# Editing a minibinder against a Bacteroidaceae serine O-acetyltransferase

The surface covered by this binder is a mostly helical patch on a serine O-acetyltransferase from Bacteroidaceae. Two stretches of the target chain form it, one near the N-terminus and one considerably further along. The binder is a helical minibinder of 64 residues.

Target sequence: MISGMYPPHIWIHILLYMASKNKKTIKEDIIQWAYHMKIKKVSFLHQLSYLLVFEKPFRNLFYKRIGSIGKLINFFVPGEKTLYLTPHEIGGGFFIRHGYATFVNSNKIGNNCTIHQCTTIGDSGKGIPSIGNNVVIGTGAIIIGPITIGDNVTIAAGALVVDNIPSNSVVYGNKATTIKKIKINEDTLG

Starting binder: SEEVRKAARHVLNMLIDMAENGPGSDRRILGMVKLLKIVEKAIGNNDPEIKREADELIEKLLSR

All structures and binding effects described here were computed, and none was measured. Each round applied one or more edits to the best design so far, called the incumbent, and compared the result with it.

## Round 1: V11M

V11M, in the binder's first helix, lowered predicted affinity. The starting design had no reliably modelled position on the target, and replacing a compact, branched valine with a longer, flexible methionine did not give it one. There were therefore no trustworthy contacts to explain the drop. The starting design remained the incumbent.

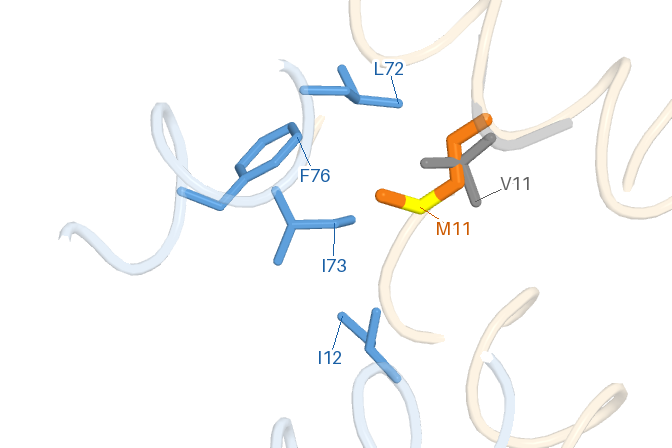
V11M with the old binder laid onto the new pose, showing the old side chain in gray, the new one in orange, and target I12, L72, I73 and F76 in blue. In every panel, a dashed line is a polar contact in that particular model; the text counts only contacts that most of the models share.

## Round 2: K41F

Predicted affinity was lower with K41F, in the second helix. The edit traded a positive charge for an aromatic ring, but the binder's placement was uncertain both before and after, leaving the cause unclear. It was discarded.

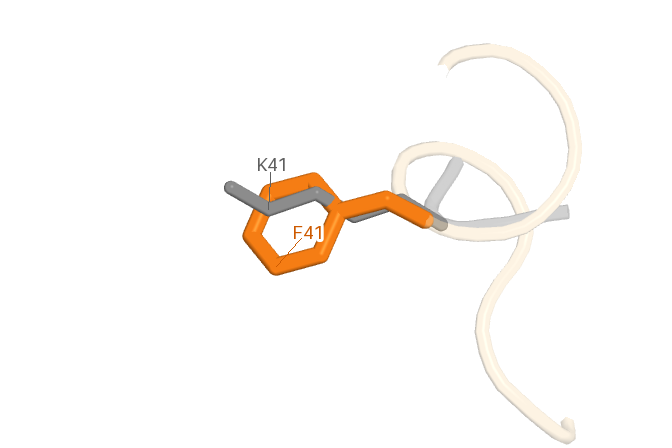
K41F with the old binder laid onto the new pose, and no target residue near enough to be drawn.

## Round 3: A8F/G31S

A8F/G31S was expected to reduce affinity. It put a bulky ring on the first helix and a small hydroxyl group on the second. Again no dependable binding arrangement emerged, and neither edit could be blamed individually. Both were dropped.

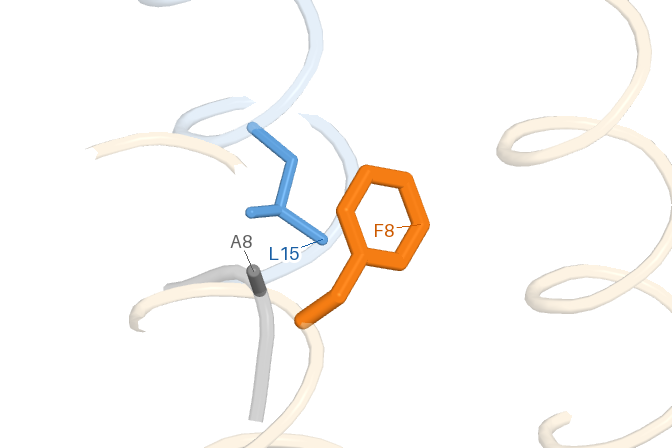
A8F, shown with target L15.

## Round 4: R28K/K34F

With R28K/K34F, predicted affinity stayed about the same. One edit kept a positive charge on the second helix, while the other replaced a charge with an aromatic ring. Neither new side chain made a consistent contact with the target, which fitted the lack of change. The starting design stayed in place.

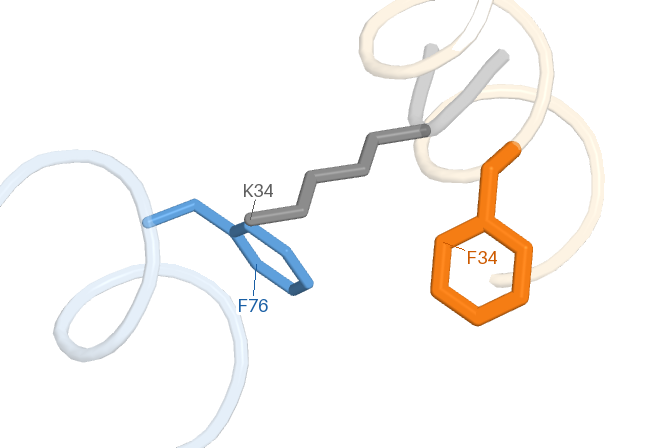
K34F near target F76, with the old binder laid onto the new pose.

## Round 5: V39I

V39I, on the second helix, was expected to enhance affinity. Where the valine design had lacked a credible placement, this one settled onto the target with binder I39 against target L15. Isoleucine keeps valine's branched shape and adds one carbon, and that extra reach plausibly helped it meet the leucine. This design became the incumbent.

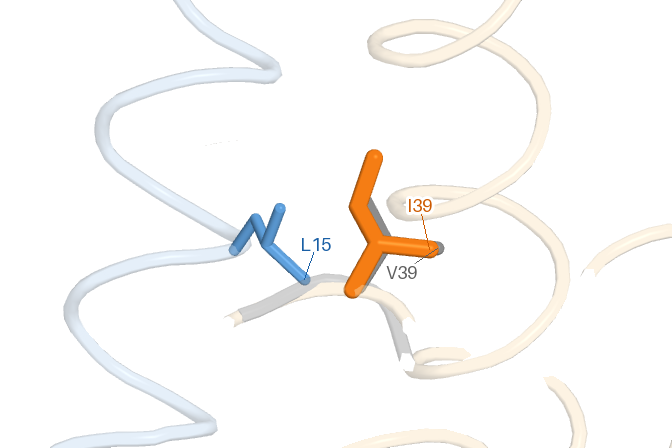
V39I, shown with target L15.

## Round 6: E3Q/A8S

Predicted affinity fell with E3Q/A8S, both in the first helix. Binder residue 3 lay against target M18 as either glutamate or glutamine, and residue 8 only grazed target L15 as either alanine or serine. The contacts thus did not explain the loss. Serine is less favorable in a helix than alanine, which may have mattered, but the edits were not separated. The V39I design was retained.

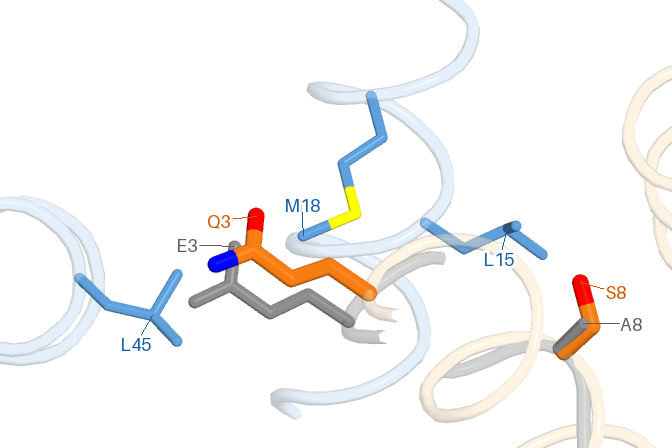
E3Q/A8S, shown with target L15, M18 and L45.

## Round 7: A7G

A7G was expected to reduce affinity sharply. In the incumbent, the methyl group of binder A7 rested on target W11 and L15. With glycine there, the first helix lost that group and the binder could no longer be placed reliably. Glycine also makes a helix more flexible, so the loss could have reflected both poorer packing and a less stable backbone. The alanine stayed.

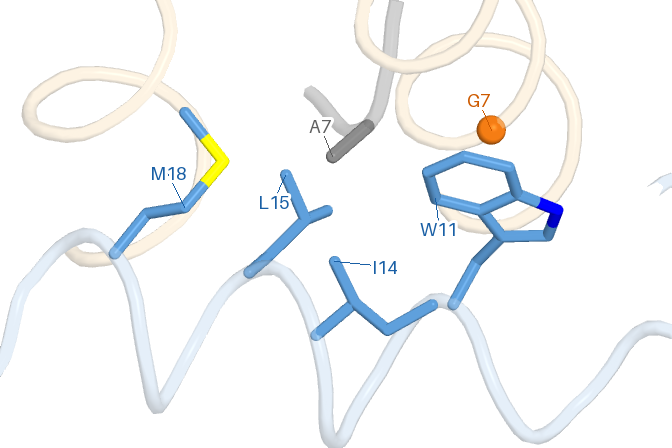
A7G, shown with target W11, I14, L15 and M18.

## Round 8: V11A

Predicted affinity was much lower for V11A. Binder V11, a helical turn beyond A7, had nestled among target W11, I12 and L15, and shortening it left the model without a settled complex. Alanine suits helices well, so lost hydrophobic contact was the likelier cause. Methionine had also fared worse in round 1, albeit in a design with no clear placement, which suggested that valine's compact shape mattered as well as its bulk. V11 was kept.

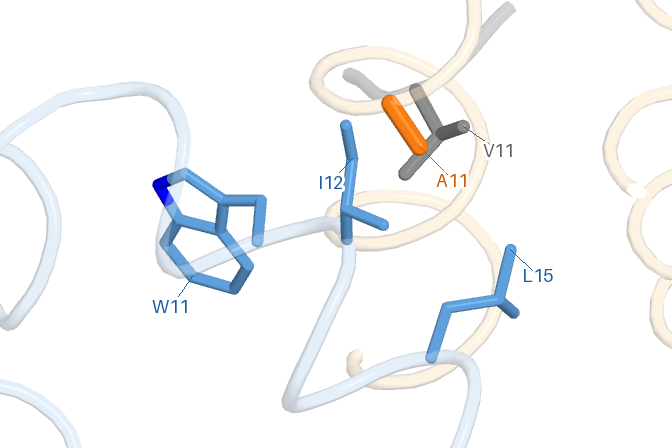
V11A, shown with target W11, I12 and L15.

## Round 9: A8G/K41A

A8G/K41A brought a large drop in predicted affinity. Binder A8 had only brushed target L15, and binder K41 had sat close to the similarly charged target K21. Removing that charge might have relieved some repulsion, yet the variant had no convincing placement. A glycine within the first helix could have outweighed any such relief, though the pair did not isolate either effect. Neither edit was carried forward.

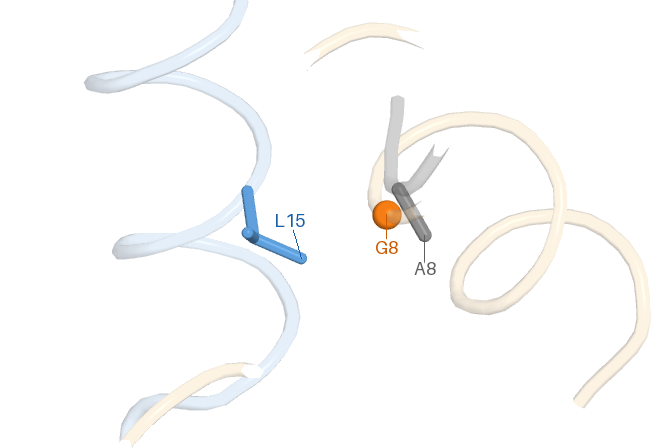
A8G, shown with target L15.

## Round 10: G31K/L35S

G31K/L35S, on neighboring turns of the second helix, was expected to reduce affinity greatly. Binder G31 had made only a glancing contact with target L72, while binder L35 had lain against target I12. After the edits, the binding arrangement became uncertain. The pair put a charge beside a leucine and swapped a hydrophobic contact for a short polar group, and either change could have been costly. The incumbent was unchanged.

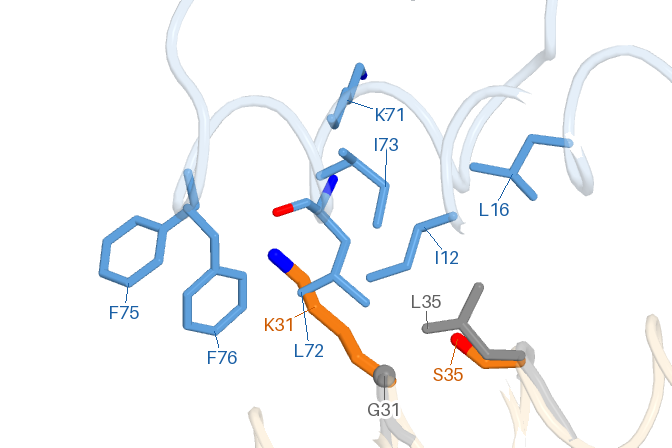
G31K/L35S laid onto the earlier design's pose, with target I12, L16, K71, L72, I73, F75 and F76.

## Round 11: I38F/I39T

For I38F/I39T, predicted affinity was far lower. Binder I38 had fitted against target L15, L16 and I69, with I39 beside it on target L15. The variant could not be positioned with any certainty. Phenylalanine may have been too large or rigid for the first site, and threonine shorter and more polar than the second site favored, but their shares of the loss were unknown. Both isoleucines stayed.

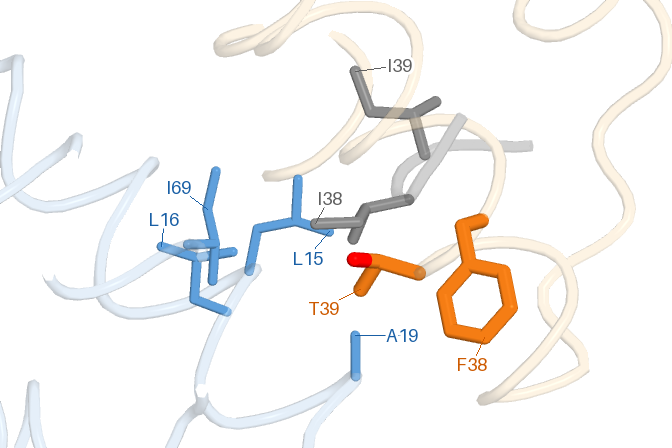
I38F/I39T laid onto the earlier design's pose, with target L15, L16, A19 and I69.

## Round 12: G31L

G31L was expected to enhance affinity substantially. Glycine had scarcely reached target L72, whereas leucine sat against target I69, L72, I73 and F76. It appeared to fill a hydrophobic space left empty by glycine, and it probably steadied the second helix too. Serine and lysine had both been tried here in losing pairs, and neither offers a comparable branched, nonpolar tip.

The surrounding contacts also shifted. Binder L30 gained a contact with target L72, binder K34 moved from target I69 to L72, and binder I38 lost touch with target L16. The design carrying V39I and G31L became the incumbent.

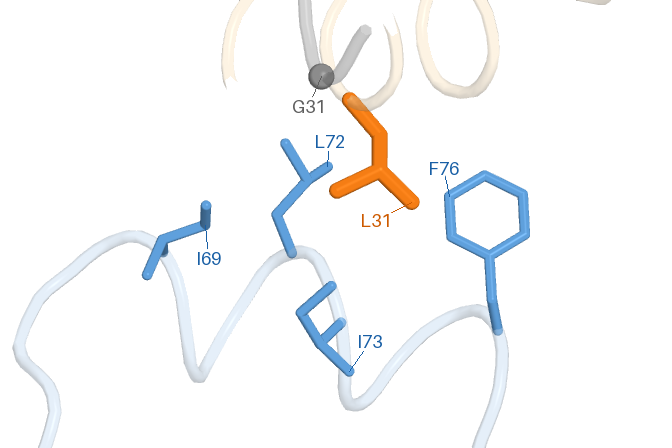
G31L, shown with target I69, L72, I73 and F76.

## Round 13: K6A/R27D

Predicted affinity dropped steeply with K6A/R27D. Binder K6 had lain on target W11, and binder R27 along target L72, F75 and F76. The variant had no well-defined binding position. Lysine and arginine have long aliphatic stems that can cover nonpolar surface, and their positive ends can interact favorably with aromatic rings. Alanine and aspartate lack both features, a reasonable explanation for the loss, although it could not be assigned to one edit. Both were rejected.

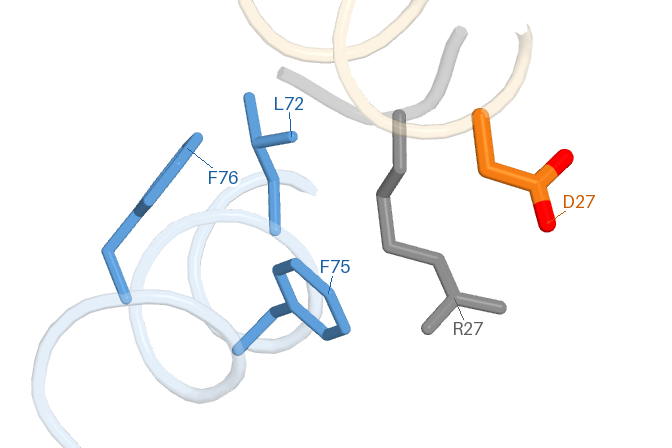
R27D, shown with target L72, F75 and F76.

## Round 14: L31H

L31H was expected to reduce affinity by a wide margin. Binder L31 had been surrounded by target I69, L72, I73 and F76, and with histidine the complex was no longer modelled reliably. Histidine is broadly similar in size, but its flat ring carries nitrogens that need hydrogen-bond partners, which these side chains cannot supply. The site seemed to call for nonpolar character as well as volume. Leucine remained.

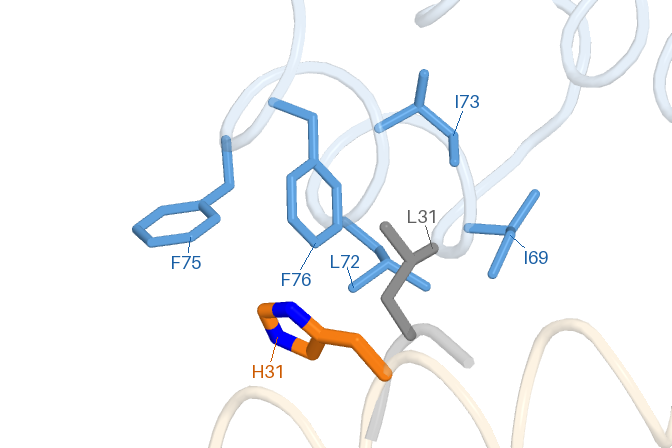
L31H, shown with target I69, L72, I73, F75 and F76.

## Round 15: A7V/H10R

Predicted affinity was higher with A7V/H10R, both in the first helix. Binder V7 kept alanine's contacts with target W11 and L15 and also reached target I14 and M18. Binder residue 10 lay on target W11 before and after, with arginine now offering a longer, positively charged side chain to the ring. Meanwhile, binder K6 lost its contact with target W11, and binder M14 its contact with target H9.

Valine's broader coverage fitted the loss seen with glycine at the same position, but no variant separated its contribution from arginine's. Both edits entered the new incumbent.

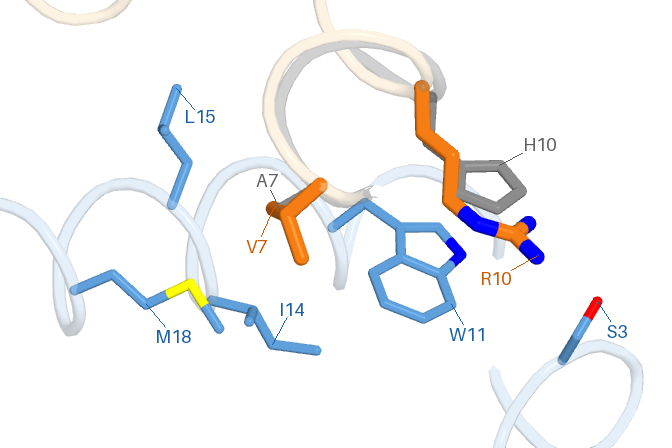
A7V/H10R, shown with target S3, W11, I14, L15 and M18.

## Round 16: L35K

L35K was expected to reduce affinity severely. In the incumbent, binder L35 on the second helix rested against target I12 and L16, and with lysine the binder lost its well-defined placement. Burying a charge against those hydrocarbon side chains was probably unfavorable. This agreed with the losing pair that had included L35S, and here the position was tested alone. The edit was discarded.

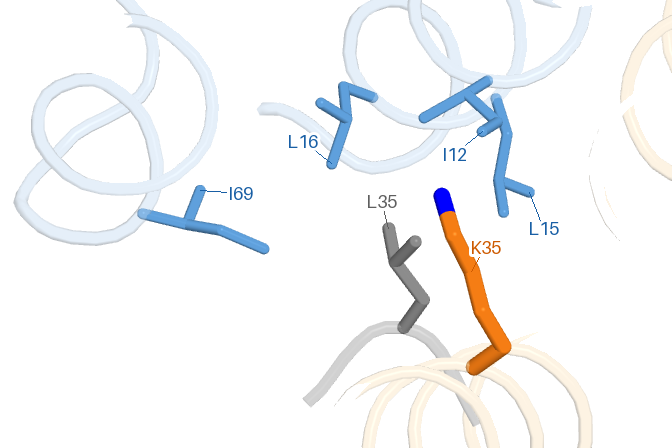
L35K laid onto the earlier design's pose, with target I12, L15, L16 and I69.

## The resulting design and what the target favors

The best design came from round 15 and carried A7V/H10R/G31L/V39I. Its predicted affinity was far higher than that of the starting design, and its interface was modelled with confidence.

Final binder: SEEVRKVARRVLNMLIDMAENGPGSDRRILLMVKLLKIIEKAIGNNDPEIKREADELIEKLLSR

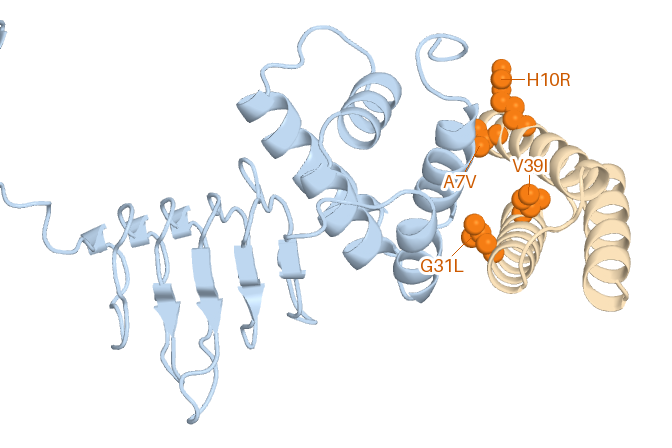
The whole final complex, with the target in pale blue, the binder in pale orange, and side chains that differ from the start as orange spheres.

The predictions favored a hydrophobic face spread across both binder helices. On the first, compact nonpolar side chains suited positions 7 and 11, with valines together covering target W11, I12, I14, L15 and M18. Binder M14 extended that face to target P8 and I12, though it was never edited.

On the second helix, they favored branched aliphatic side chains. The clearest case was leucine at 31, against target I69, L72, I73 and F76. Leucine at 35 covered target I12 and L16, and the isoleucines at 38 and 39 met target L15.

Around this core, long, positively charged side chains lay on nonpolar surface: binder R10 on target W11, R27 on target F75 and F76, R28 on target F76, and K34, alongside L30, on target L72. Their individual contributions were never isolated.

The predictions argued against shrinking positions 7 or 11, lengthening 11 to methionine, and placing polar or charged groups at 31 or 35. More tentatively, since the evidence came from paired edits, they also disfavored glycine at 8, aspartate at 27, an aromatic ring at 38 and threonine at 39.